# Side-chain swaps in a minibinder against CheW

Target, the chemotaxis protein CheW from Anaeromyxobacter: MDPEGKRESVLLVRAGGRACAIPLSQVIETLRPLPTTPCAGLPPFVLGGAVVRGAAVPVVELGAFLGVAPAPATRFVLVRCGARPAALAVDSVTGVASIAGGDRTATALLGAADGGAIEALGALDGELLVLLRAARIVPDGAWRAITGQEDVA

Starting design, a 69-residue minibinder: SKEEIKKLEKEFKKDQKEIEKNFKEAMKELKESGKLTEENKKDAIRLYIAQSILNIVVFLFAKKMILSQ

Backbone model:
């Protein structure tokens, strides 16, 4: 519930049977899928690392994160995770839209369990949208494993 | 319509089975690789719970959308 009626530009993507929206302010760019090196010991939704402009970034399979079966990815979406970029592997990018804010009451129960990655549920043209907070999708351990930072403690 | 809700219920059940399967596979892989710790076990359980709750709230929200037409 967003009583302000504020509209936000979002990137529309599909992950399995799930339509999702990522605020454009969190999107750096879309890319064709890149070679991804698997990294053992990470959650199964982390595909591994890919090199973007000379730097390793973690790659998350968005459908696997959401618990739906993904199709083979046709795009990576590079997103801001604080100062570090990460890539979301998505089934497809379907466009850009302006949407009103979503219903946060429905997603309040997720709280810490999803790390805050799912901001709200919304709708566009009669289809349910999952509104994402992309910065929260990548687990901290994946960053260390993939970016070459080792936990020596 | 009632047919739309029936389709939505079928999709919810399918997705929940996928979530349960992926959780079991993740736990099996951690055990077989020798990487299962109390921390990553708890993380896998939290993911399973989060995905299950998401599946439920998506179902209820979509059902509400259909019924408000």

The site on CheW was largely hydrophobic. The binder's second helix ran from target F45 and L66, across L109, L110 and I118, to the strand residues L121 and L128. Its first helix lay beside the target loop G67 to A69, near the charged target residue R18.

All structures and outcomes here came from a structural model, so they are plausible predictions that no experiment has checked. Each candidate was made from, and compared with, the best design so far, called the incumbent.

## 1. Q51D and V58F

Swapping Q51D and V58F into the second helix gave a far poorer predicted binder. Binder Q51 had hydrogen-bonded to the backbone of target A64 and F65, while V58 had rested against target R18, L121 and L128. Afterwards the binder could not be placed reliably. Aspartate is shorter than glutamine and lacks its hydrogen-bond donor, and phenylalanine may have crowded the valine site, so either could have been responsible.

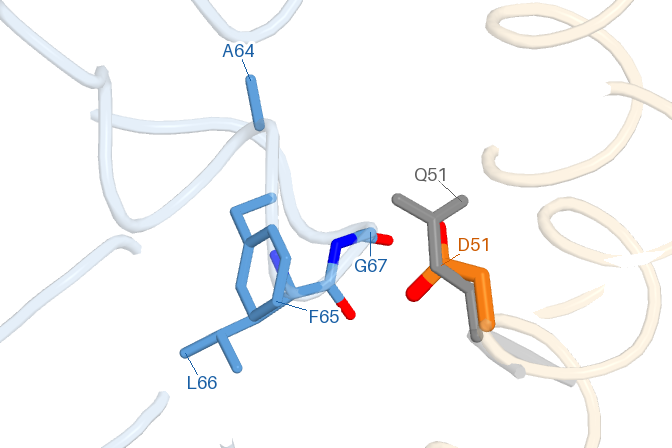
Q51D laid onto the earlier pose, with the old side chain gray, the new one orange and target A64, F65, L66 and G67 blue. Each close-up shows one of several predicted models, with close polar atoms joined by dashes; some don't hold up in repeat predictions, and the text doesn't count them.

## 2. L47S and I53P

With L47S and I53P, computed binding went down sharply. These second-helix positions had covered target F45 and the L109/L110 pair, respectively, and no dependable pose remained. Serine offers little nonpolar surface, and proline probably disturbed the helix itself.

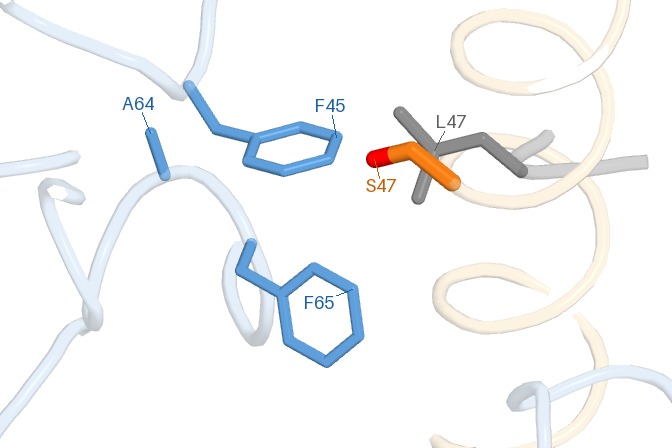
L47S beside target F45, A64 and F65.

## 3. E18K and L54Y

The candidate carrying E18K and L54Y was a much poorer predicted binder. Binder E18, on the first helix, had touched target A69, and L54, on the second, had nestled among target L66, L110 and I118. The docking became uncertain. A bulky, polar-tipped tyrosine plausibly fitted that patch badly, although the charge reversal may also have mattered.

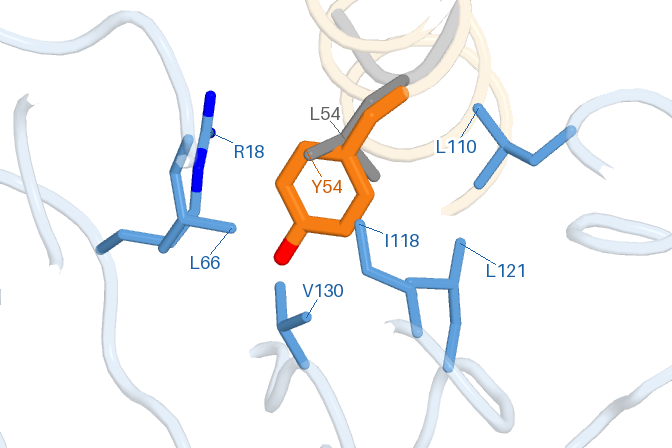
L54Y laid onto the earlier pose, among target L66, L110, I118 and L121.

## 4. L47G and Q51W

Combining L47G with Q51W sent computed binding far down, and the model found no convincing complex. Glycine removed the side chain that had covered target F45, while tryptophan probably could not reproduce glutamine's hydrogen bonding to the target backbone.

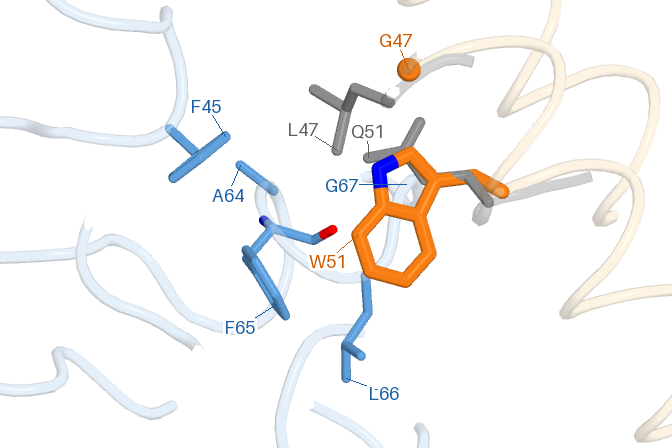
Q51W and L47G near target F45 and A64 to G67.

## 5. E18D

E18D alone made a poorer predicted binder. The swap kept the negative charge but shortened the side chain that had reached target A69, and the binder's placement became unreliable. Lost reach or aspartate's weaker helix preference could explain this.

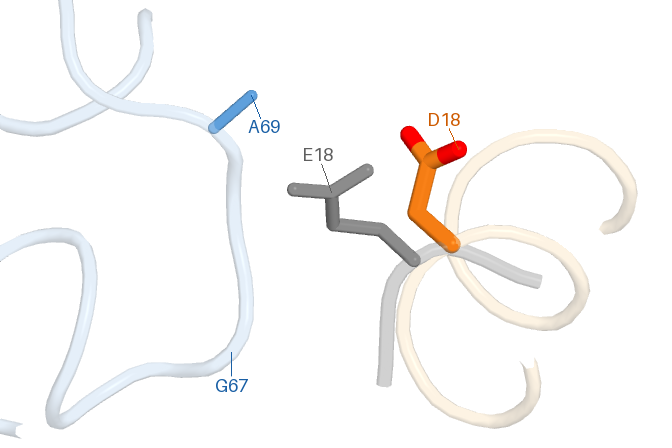
E18D beside target G67 and A69.

## 6. E18H

Computed binding went up with E18H, and this candidate became the incumbent. Where glutamate had met only target A69, histidine lay against both V68 and A69. Its mostly neutral ring probably suited this nonpolar loop better than a carboxylate did.

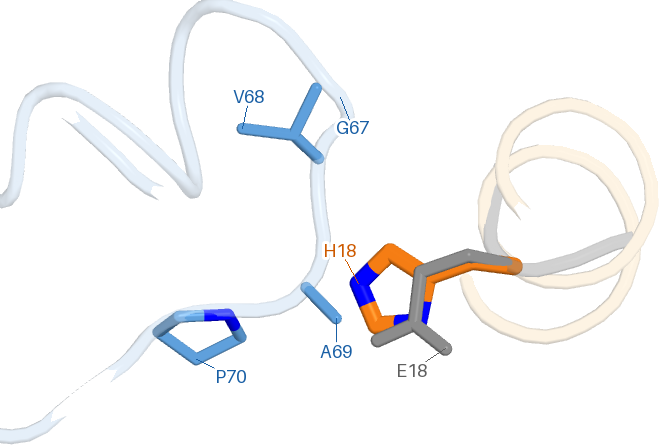
E18H along target G67, V68, A69 and P70.

## 7. F61M and M65H

Together, F61M and M65H produced a far poorer predicted binder. Near the end of the second helix, M61 kept phenylalanine's contacts with target L121 and L128 but lost G122. Binder M65 had spread over target A123 and G126 to L128, whereas histidine only grazed G126. The salt bridge from binder D15 to target R18 also disappeared. Thinner packing was a likely cause, though neither swap was tested alone.

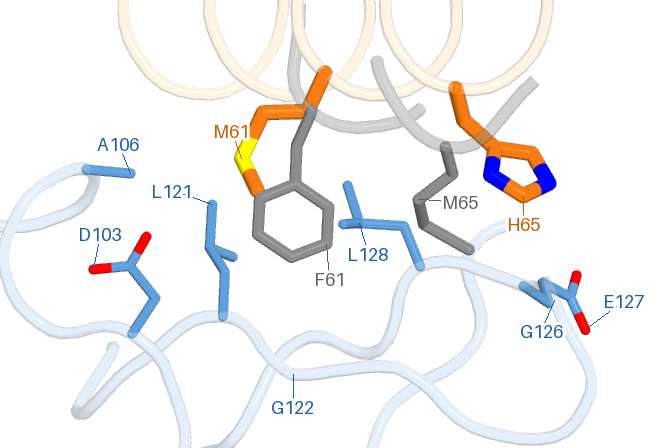
F61M and M65H near target L121, G122, G126, E127 and L128.

## 8. R46E

The charge reversal R46E lowered computed binding. Arginine, on the second helix, had leaned on target A113, which glutamate scarcely reached. The new negative charge may also have been unwelcome near target D114.

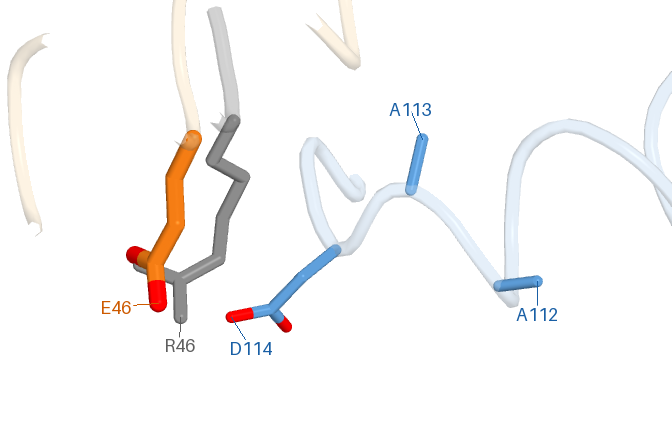
R46E beside target A112, A113 and D114.

## 9. H18L and N55W

Pairing H18L with N55W yielded a poorer predicted binder. Leucine preserved the contacts with target V68 and A69. On the second helix, N55 had only brushed target R18, while tryptophan pressed against R18 and V68 and hydrogen-bonded to the L66 backbone.

Elsewhere, binder L54 gained target L110, but binder V57, V58 and M65 lost target L121, R18 and G126, respectively. The large ring may have won its contacts at the expense of packing further along the helix.

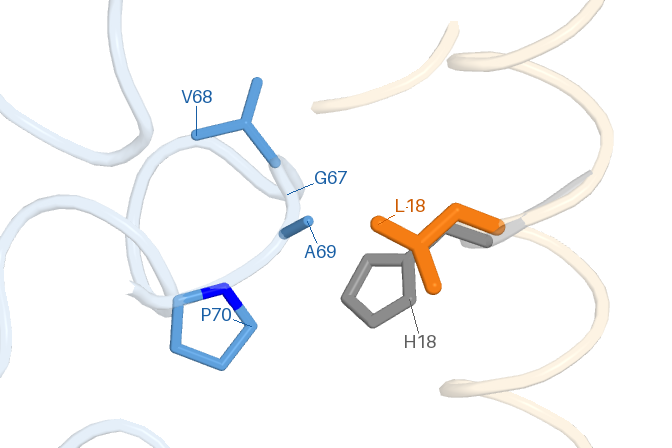
H18L along target G67 to P70.

## 10. L47I and I53R

Computed binding fell steeply with L47I and I53R, and no trustworthy pose emerged. Arginine brought a charge to the position that had faced target L109 and L110, which seems the likelier problem. The different branching of isoleucine could also have spoiled the fit against target F45.

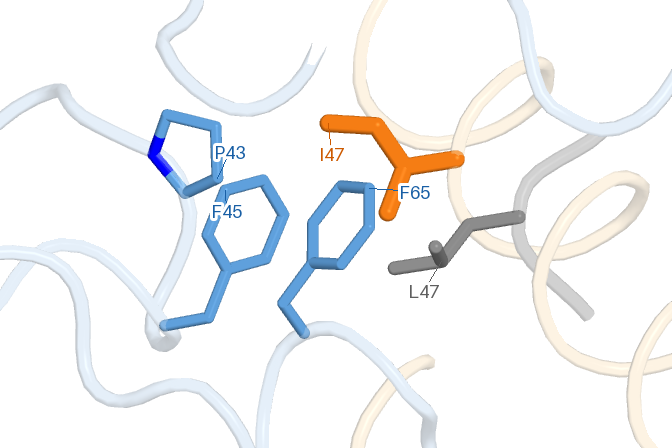
L47I near target P43, F45 and F65.

## 11. L30Y

L30Y gave a better predicted binder and was carried forward alongside H18. Leucine at this first-helix position had made no consistent contact, but tyrosine reached target loop residues G41 and L42, and the pose shifted. The longer side chain apparently extended the interface.

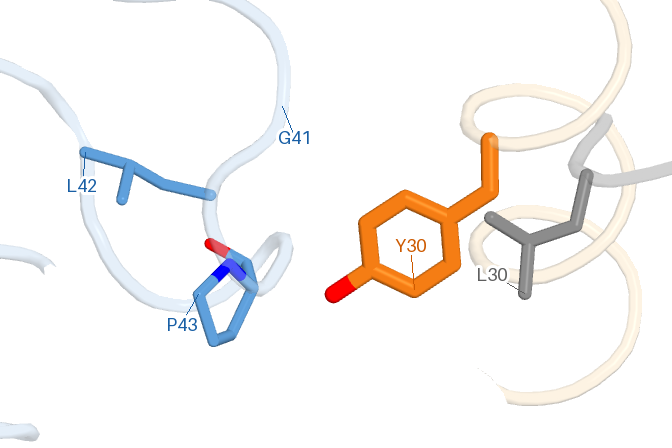
L30Y beside target G41, L42 and P43.

## 12. Y30F

With Y30F, computed binding went down. Phenylalanine lost target G41 and only skimmed L42, and the binder moved. Since the two side chains differ only by a hydroxyl, that group seemed to matter, perhaps for its extra reach, as no hydrogen bond was identified.

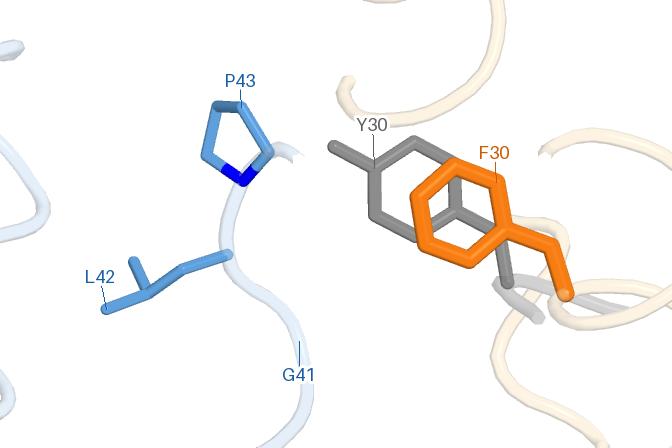
Y30F beside target G41, L42 and P43.

## 13. Y30L and V57L

The candidate with Y30L and V57L was a poorer predicted binder. Returning to leucine at binder position 30 gave up target G41 and L42. In the shifted pose, binder L57 met target A106, where valine had lightly touched L121. Losing tyrosine could account for the decline, leaving the effect of V57L unclear.

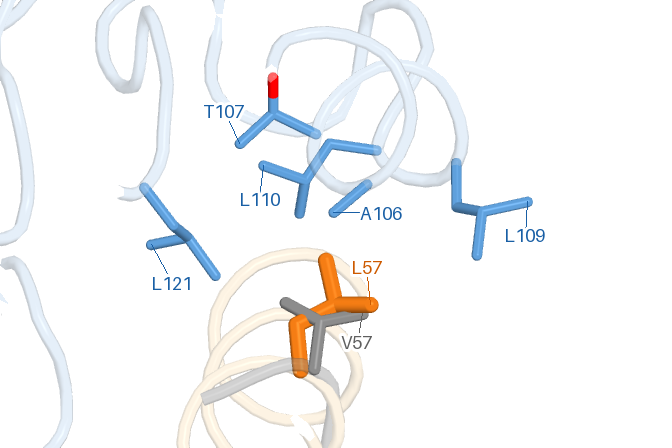
V57L among target A106, L109, L110 and L121.

## 14. D15N and H18Q

Computed binding rose with D15N and H18Q, and both joined Y30 in the incumbent. On the first helix, asparagine traded the salt bridge to target R18 for glancing contacts with R18, G67 and V68. Glutamine kept target A69 but lost V68, and the pose shifted. These contacts did not explain the gain, though they showed that this design could do without the salt bridge.

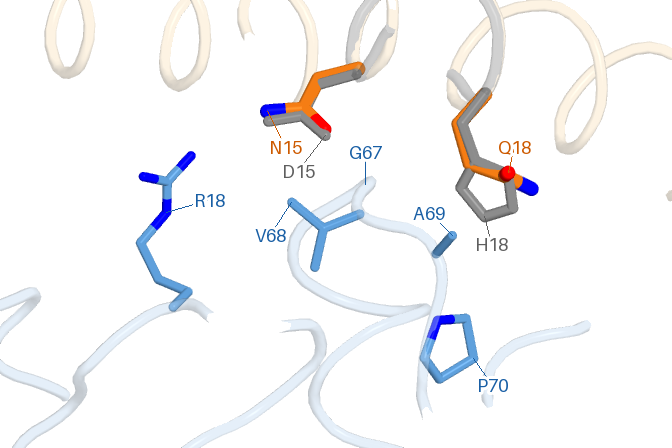
H18Q and D15N near target R18, G67, V68 and A69.

## 15. L54R

On its own, L54R made a far poorer predicted binder. Leucine had sat against target L66 and I118, and with arginine the model could not settle on a placement. Burying a long, charged side chain in the middle of this hydrophobic patch was probably too costly.

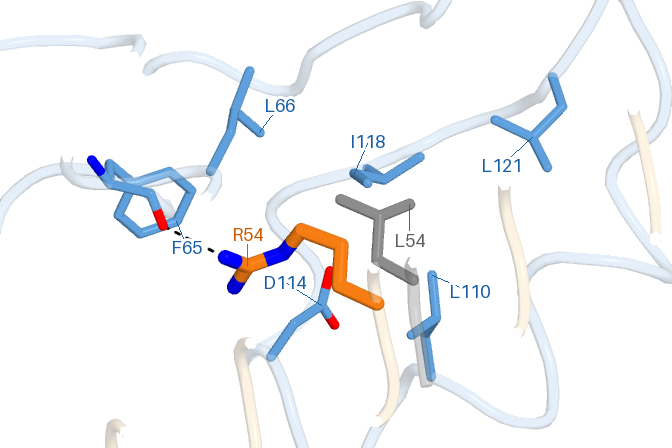
L54R among target L66, L110, D114 and I118.

## 16. K13E

K13E left computed binding about the same, so the incumbent stayed. Neither lysine nor glutamate at this first-helix position made lasting contact with CheW, which likely explains why the charge reversal was tolerated.

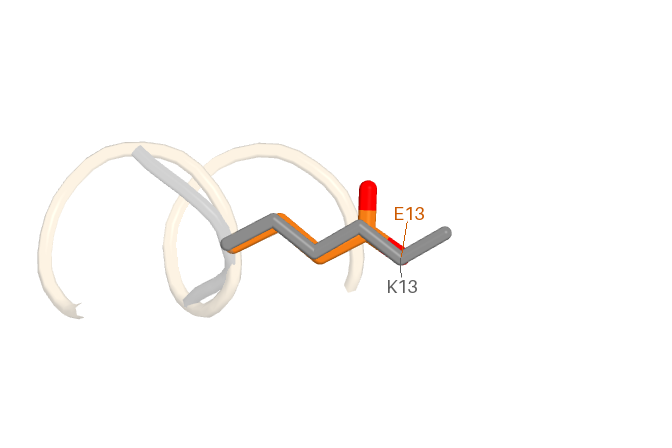
K13E, with no target residue close enough to be drawn.

## The final design and what CheW wants

The best design overall was candidate 14: SKEEIKKLEKEFKKNQKQIEKNFKEAMKEYKESGKLTEENKKDAIRLYIAQSILNIVVFLFAKKMILSQ

It differed from the start by D15N, E18Q and L30Y, and was a far better predicted binder, with a confidently modelled interface.

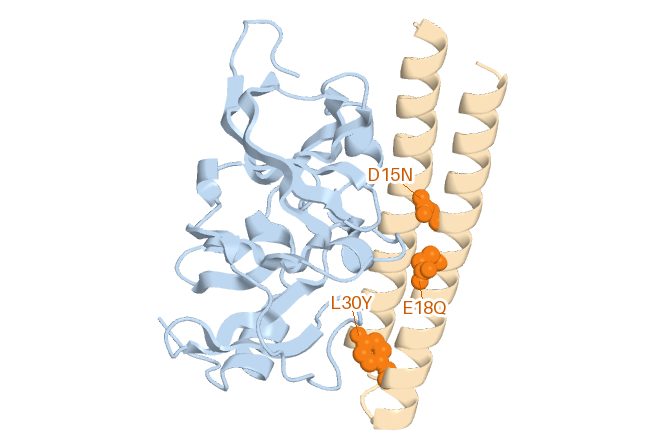
The final complex, with the target pale blue, the binder pale orange and the changed side chains N15, Q18 and Y30 as orange spheres.

The predictions favored an intact hydrophobic face on the binder's second helix: L47 against target F45, I53 against L109 and L110, L54 against L66 and I118, and V57, V58, F61 and M65 over the region around L121 and L128. Binder Q51 supplied an amide for the target backbone at A64 and F65, and arginine was preferred to glutamate at binder position 46. Of these positions, only 46 and 54 were tested singly.

The gains came on the first helix. There the predictions favored tyrosine at position 30, reaching target G41, and a largely neutral polar residue at position 18, either histidine or glutamine paired with N15. They argued against charge at position 54 and, less directly, against proline, charge, much larger rings or much smaller side chains in the middle of the second helix's binding face.